Engineer: The target is a DUF2262 domain-containing protein from an Armatimonadota bacterium.

Target sequence: MEPFNFNDTTLGTLTWHSEYREWQGTVQITPTESIEVIISTGNDSSEPADALPEAREQWQTVLDALPKVRDAATAFCISRYCKVEPDHSLSDAEVADHLSMEGVTLQSGFLGAPTIMVHFSDGDLFGGHSVDVEMNGQGDIEGVFLNG

Starting nanobody, numbered sequentially: QVQLVESGGGSVQAGGSLRLSCAASGSISSFKAMGWFRQAPGKEREGVAALLVGAERAYYANSVKGRFTVSLDNAKNTVYLQMNSLKPEDTALYYCAARNRPLGFNFSQGSFDYWGQGTQVTVSA

Predicted complex (target, then binder):
């Protein structure tokens, strides 16, 4: 099954990957900053485009919540750093500087999973893990965890 | 080559419990996620539960939430599915699966790289 492209007015250029049943692409968080996007259809019988209306709404939810999402990831990392580094050689600002937003996953609540997950790189703060922020469709943060 | 082997299936009356095990030949800590899927006769395989390895975050299909629990024992290299309050509609062949792709948590069956052979669960009314 060959991948194919779709230009979405909200989500930009997306490529369908039938082996994973997901769209992959890049979305803008500022005029100069972009991250990866993954959009899952949630089941194997859906048409690829069936996921896009909800994904557009989910992306707007992320954009509206960006400061809250960044703050949640930062607070999690500062708290964890204090636990795992007793002499606290990095300041809170230095810990925050290790984080970079790298991607977002948008899905219908498959397996009771959150409909939105925002992925941060830890910048080797904890050995190269992902810091993941879970959100619902209303923009409430339901959890933050270290993955990897 | 990673091998996944399920065990613990069997027959039980409605309301009963079973615990499935999935033993891995490789290190489970190298995967991003482990999952349980099931396939009833004449139906497509569907996701039941998933566990993000390392984060101890578990996710469940709405139909099993509150009744099923997934857990991990790193020392034994084994993932478990505790199934309580079983119903006839839980009757299926249950598969263990593993994912090593980074980024995201898409739990559709196409996103899992390694699969076990399945273990049968039969729940009588």

Analyst: Every structure and binding effect discussed here is computed rather than measured.

Engineer: What happens with asparagine in place of Gly54 and proline in place of Phe105 in the nanobody?

Analyst: The score is essentially unchanged, so the parent sequence, our running best, stays. Asn54 in CDR2 reaches target Gly148. In CDR3, proline keeps target Met117 but loses the ring's packing on Gln107 and Pro114. Gains and losses may cancel.

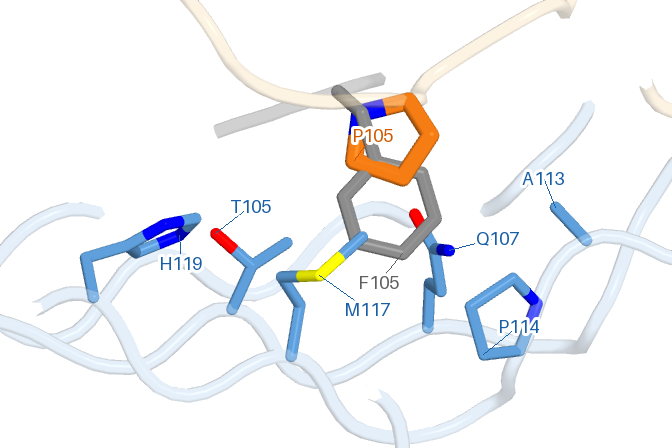
Proline in place of Phe105 near target Gln107, Pro114 and Met117, with old side chains gray, new ones orange and target residues blue. In every panel, a dashed line is a polar contact in that particular model; a bond that most other predictions lack is treated as absent in the text.

Engineer: And arginine in place of Phe107, threonine in place of Ser108 and isoleucine in place of Gly110?

Analyst: That is inferior by the score, with no reliable pose. Phe107 rests on target Phe110, Leu111 and Ala113, while the other two only graze the target. A charge may suit that hydrophobic patch poorly, but the edits aren't separated.

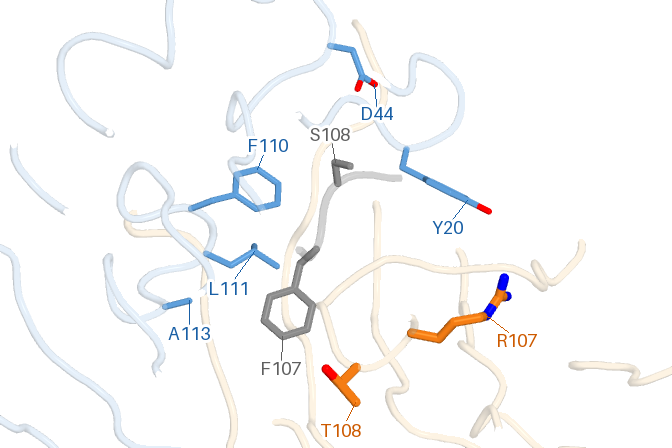
Arginine in place of Phe107 and threonine in place of Ser108, overlaid on the earlier pose near target Phe110 and Leu111.

Engineer: What about glycine in place of Arg57 and alanine in place of Phe105?

Analyst: By the score it is far inferior, and its placement is uncertain. The edits remove Arg57's salt bridge to target Glu134, its packing on target Phe145, and the ring at 105. Such small replacements probably leave both sites unfilled.

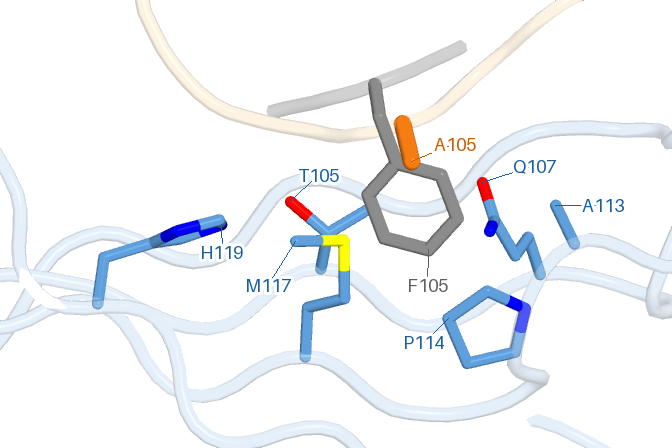
Alanine in place of Phe105, near target Gln107, Pro114 and Met117.

Engineer: Leucine in place of Ala55, with tyrosine in place of Asn106?

Analyst: The pair is inferior by the score and finds no dependable pose. Ala55 sits against target Phe145, and Asn106 hydrogen-bonds to target Glu22 and Ser40. Either larger residue could crowd its site, and tyrosine may break those bonds.

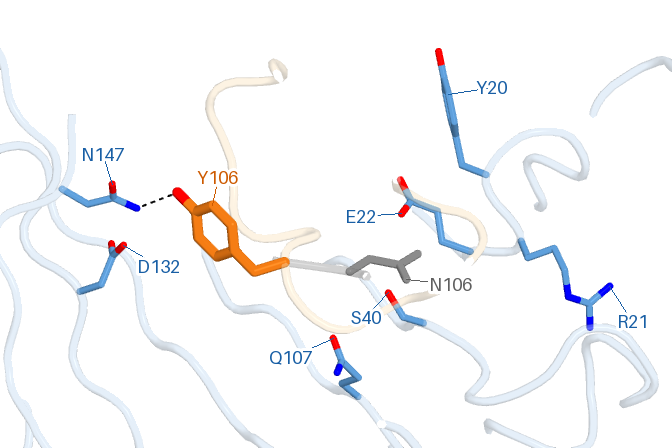
Tyrosine in place of Asn106, near target Glu22 and Ser40.

Engineer: How about asparagine in place of Lys32, serine in place of Ala55 and arginine in place of Leu103?

Analyst: They score level with the parent sequence, which stays. Ser55 adds hydrogen bonding to target Asn147, and Arg103 trades packing on target Glu36 and Ile38 for a salt bridge to Glu102. Asn32 in CDR1 loses only a glancing contact, while the nanobody's Leu52 leaves target Phe145.

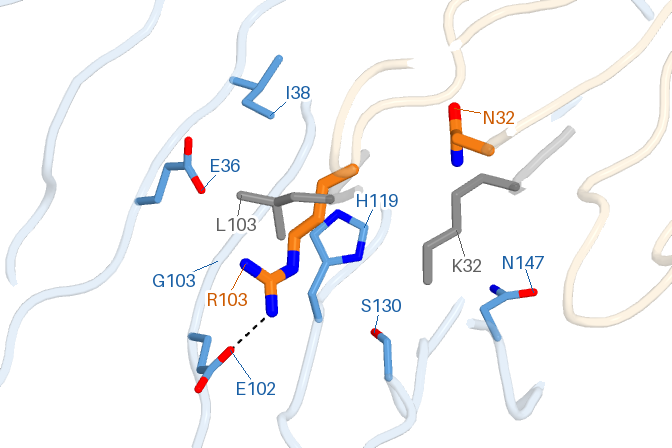
Arginine in place of Leu103 and asparagine in place of Lys32, with target Glu36, Glu102 and Asn147.

Engineer: Alanine in place of Tyr59 and methionine in place of Phe107?

Analyst: This variant is far inferior by the score, without a trustworthy pose. Tyr59 lies on target Leu111, Ala113 and Pro114 and hydrogen-bonds to Glu134. Alanine can neither cover that surface nor make that bond, though methionine may share the blame.

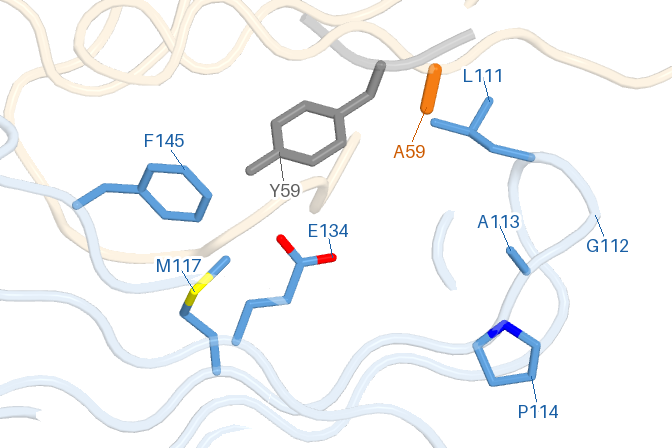
Alanine in place of Tyr59, near target Leu111, Pro114 and Glu134.

Engineer: What if we use lysine in place of Tyr59 and aspartate in place of Gly110?

Analyst: Again far inferior by the score, with no settled pose. Lysine could in principle pair with target Glu134, but lacks tyrosine's flat ring. Aspartate may also be repelled by target Glu19.

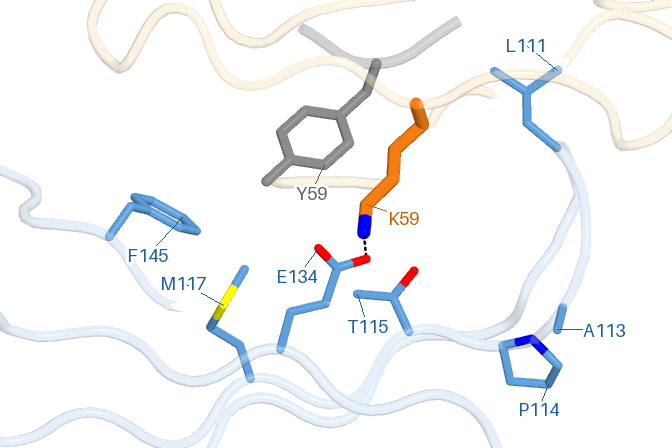
Lysine in place of Tyr59, near target Leu111, Pro114 and Glu134.

Engineer: Histidine in place of Gly54 and phenylalanine in place of Gly110?

Analyst: This one is superior by the score and becomes the parent sequence. Both glycines only brushed the target. Now His54 packs on target His129 and Asn147, and the nanobody's Phe110 on target Tyr20, Arg21 and Asp44. The added surface plausibly outweighs Gln109's lost hydrogen bond to target Asp44.

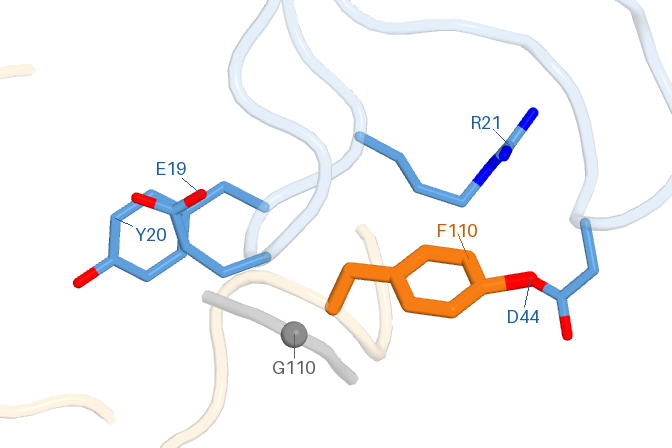
Phenylalanine in place of Gly110, near target Tyr20, Arg21 and Asp44.

Engineer: Now arginine in place of Leu103 and glycine in place of Phe110?

Analyst: The score hardly moves, and neither is kept. Glycine gives up the ring's packing, but Gln109 regains its bond to target Asp44. Arg103 forms salt bridges with target Glu36 and Glu102, where leucine had little contact. These may offset the loss.

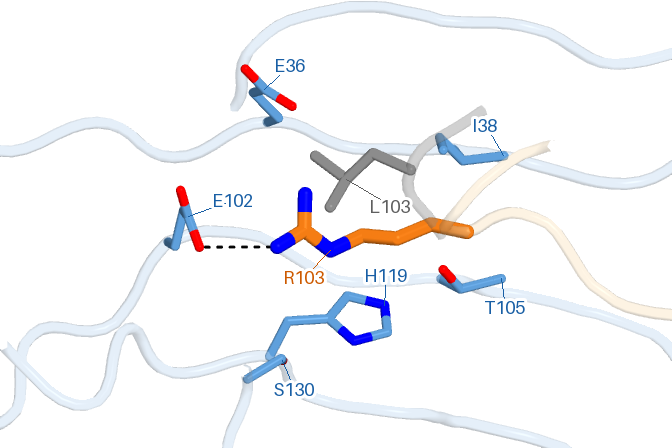
Arginine in place of Leu103 near target Glu36 and Glu102, with the old binder overlaid on the new pose.

Engineer: Leucine in place of His54 and leucine in place of Phe107?

Analyst: Superior by the score, so both carry forward. Leu54 keeps target His129 and Asn147 and adds Leu146 and Gly148. Position 107 shifts from target Leu111 to target Phe110. The nanobody's Phe105 and Asn106 also gain hydrogen bonds to target Thr105 and Tyr20, respectively. Both loops seem to fit more closely, though neither edit can be credited alone.

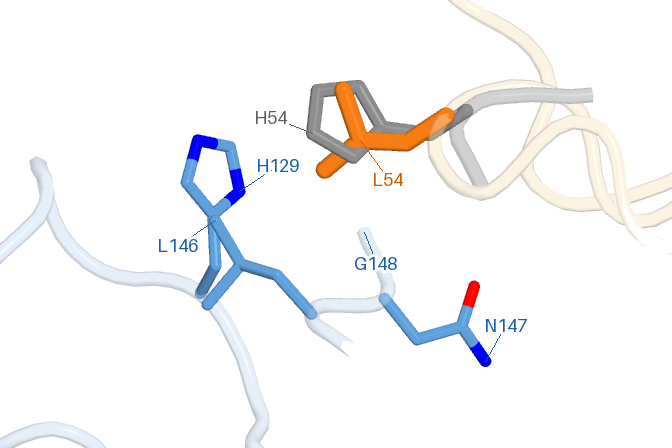
Leucine in place of His54, near target His129, Leu146, Asn147 and Gly148.

Engineer: Take serine in place of Ala55, asparagine in place of Ser108 and alanine in place of Phe110.

Analyst: The score rates that superior, and all three join the parent sequence. Ser55 stays on target Phe145 while its hydroxyl bonds to Asn147. Ala110 still packs on target Tyr20 and Arg21, so a ring seems unnecessary there. Asn108 loosens serine's packing on target Gly42 and Phe110. The new bond may help, but Ser55 also appeared in a level round.

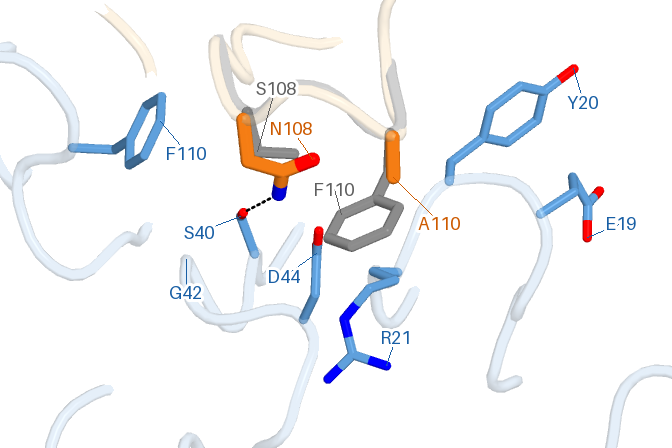
Alanine in place of Phe110 and asparagine in place of Ser108, near target Tyr20, Arg21 and Gly42.

Engineer: Serine in place of Ala33 and arginine in place of Asn100?

Analyst: Together they are inferior by the score. Neither the CDR1 position nor the CDR3 one touches the target consistently, before or after, so contacts don't explain it.

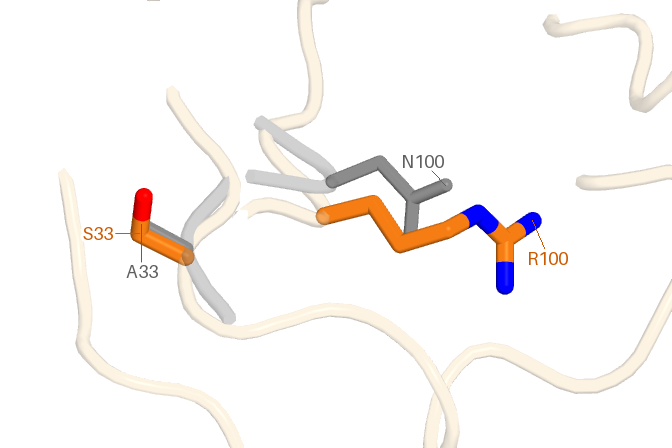
Serine in place of Ala33 and arginine in place of Asn100, with no target residue close enough to draw.

Engineer: Asparagine in place of Lys32 and glutamate in place of Gln109?

Analyst: That is a near tie by the score, leaving the parent sequence as it is. Asn32 just reaches target Gly148, which Leu54 leaves. Position 109 skims target Asn43 instead of Asp44 and Phe110. Both positions look peripheral.

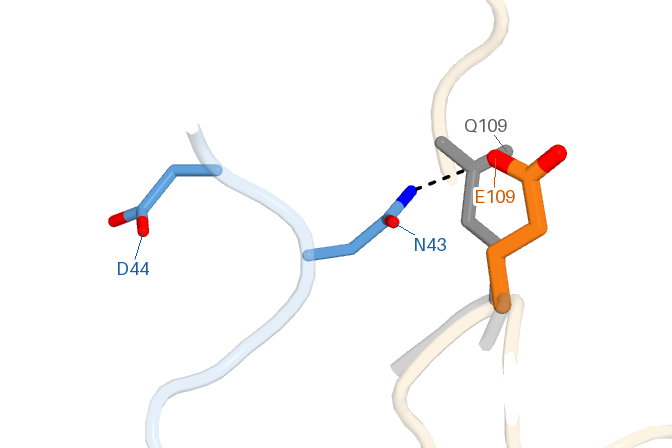
Glutamate in place of Gln109, near target Asn43 and Asp44.

Engineer: And arginine in place of Leu103, with glutamate in place of Gln109?

Analyst: Comparable by the score, so neither stays. Arg103 swaps packing on target Glu36 for salt bridges to Glu36 and Glu102, while Glu109 loses its faint contacts. Exposed salt bridges often gain little, since water already solvates the charges.

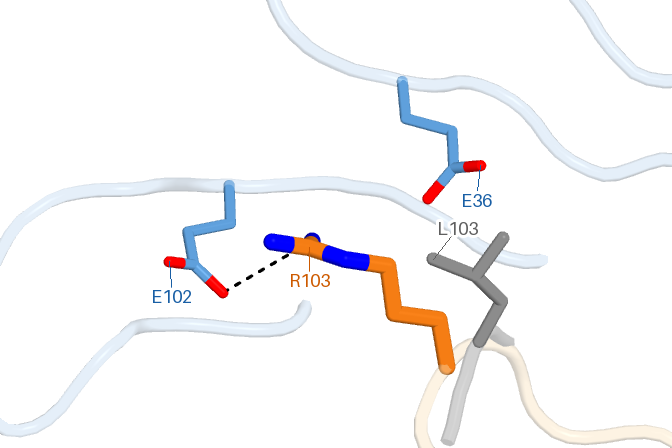
Arginine in place of Leu103, near target Glu36 and Glu102.

Engineer: Alanine in place of Ser55 and proline in place of Phe105?

Analyst: The result is inferior by the score. Alanine loses the bond to target Asn147. Proline sheds most packing around target Pro114 and Met117, along with the backbone bond to Thr105. The nanobody's Tyr60 also loses its backbone bond to target Leu111. Proline was tolerated earlier, so its cost may depend on context, or serine's loss may matter more.

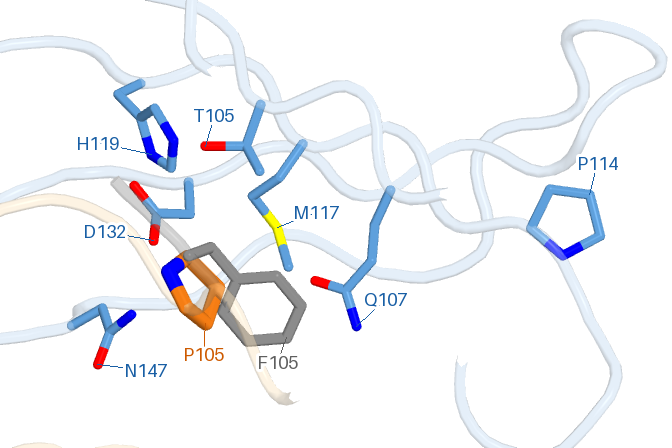
Proline in place of Phe105, near target Thr105, Gln107, Pro114 and Met117.

Engineer: Glycine in place of Leu52 and arginine in place of Glu56?

Analyst: That is far inferior by the score. Leu52's packing on target Asn147 disappears, and position 56 has no lasting contact either way. The nanobody shifts, and Tyr59 and Tyr60 lose their hold on target Leu111. Leu52 may brace CDR2, although the charge reversal could also contribute.

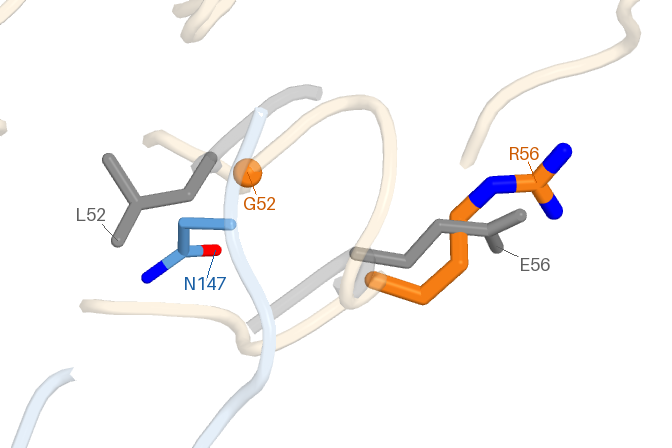
Glycine in place of Leu52 and arginine in place of Glu56, with target Asn147.

Engineer: Which design comes out best overall?

Analyst: The one carrying Leu54, Ser55, Leu107, Asn108 and Ala110. It is far superior to the start by the score, with a confidently predicted interface.

Its sequence: QVQLVESGGGSVQAGGSLRLSCAASGSISSFKAMGWFRQAPGKEREGVAALLVLSERAYYANSVKGRFTVSLDNAKNTVYLQMNSLKPEDTALYYCAARNRPLGFNLNQASFDYWGQGTQVTVSA

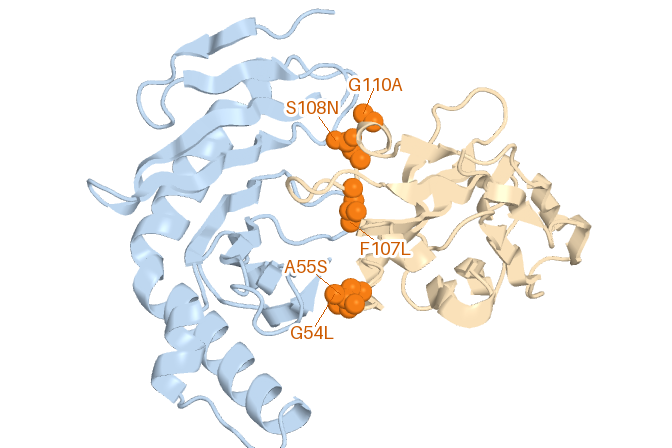
The whole final complex, with the target pale blue, the binder pale orange and side chains that differ from the start as orange spheres.

Engineer: So what does this target want from a binder?

Analyst: In CDR2, the predictions favor leucines at 52 and 54 and a small hydrogen-bonding residue at 55, all around target Asn147. They favor Arg57 and Tyr59 engaging target Glu134, with the tyrosine ring and Tyr60's backbone against target Leu111.

In CDR3, they favor Arg101 and Asn106 bonding to target Glu22, an aromatic ring at 105 over target Pro114 and Met117, and leucine at 107. Alanine suffices at 110, and positions 32, 103 and 109 look tolerant.

They argue against shrinking 52, 57 or 105, replacing Tyr59, adding bulk at 55 or 106, or putting a charge at 107. Since edits always came in groups, these remain inferences.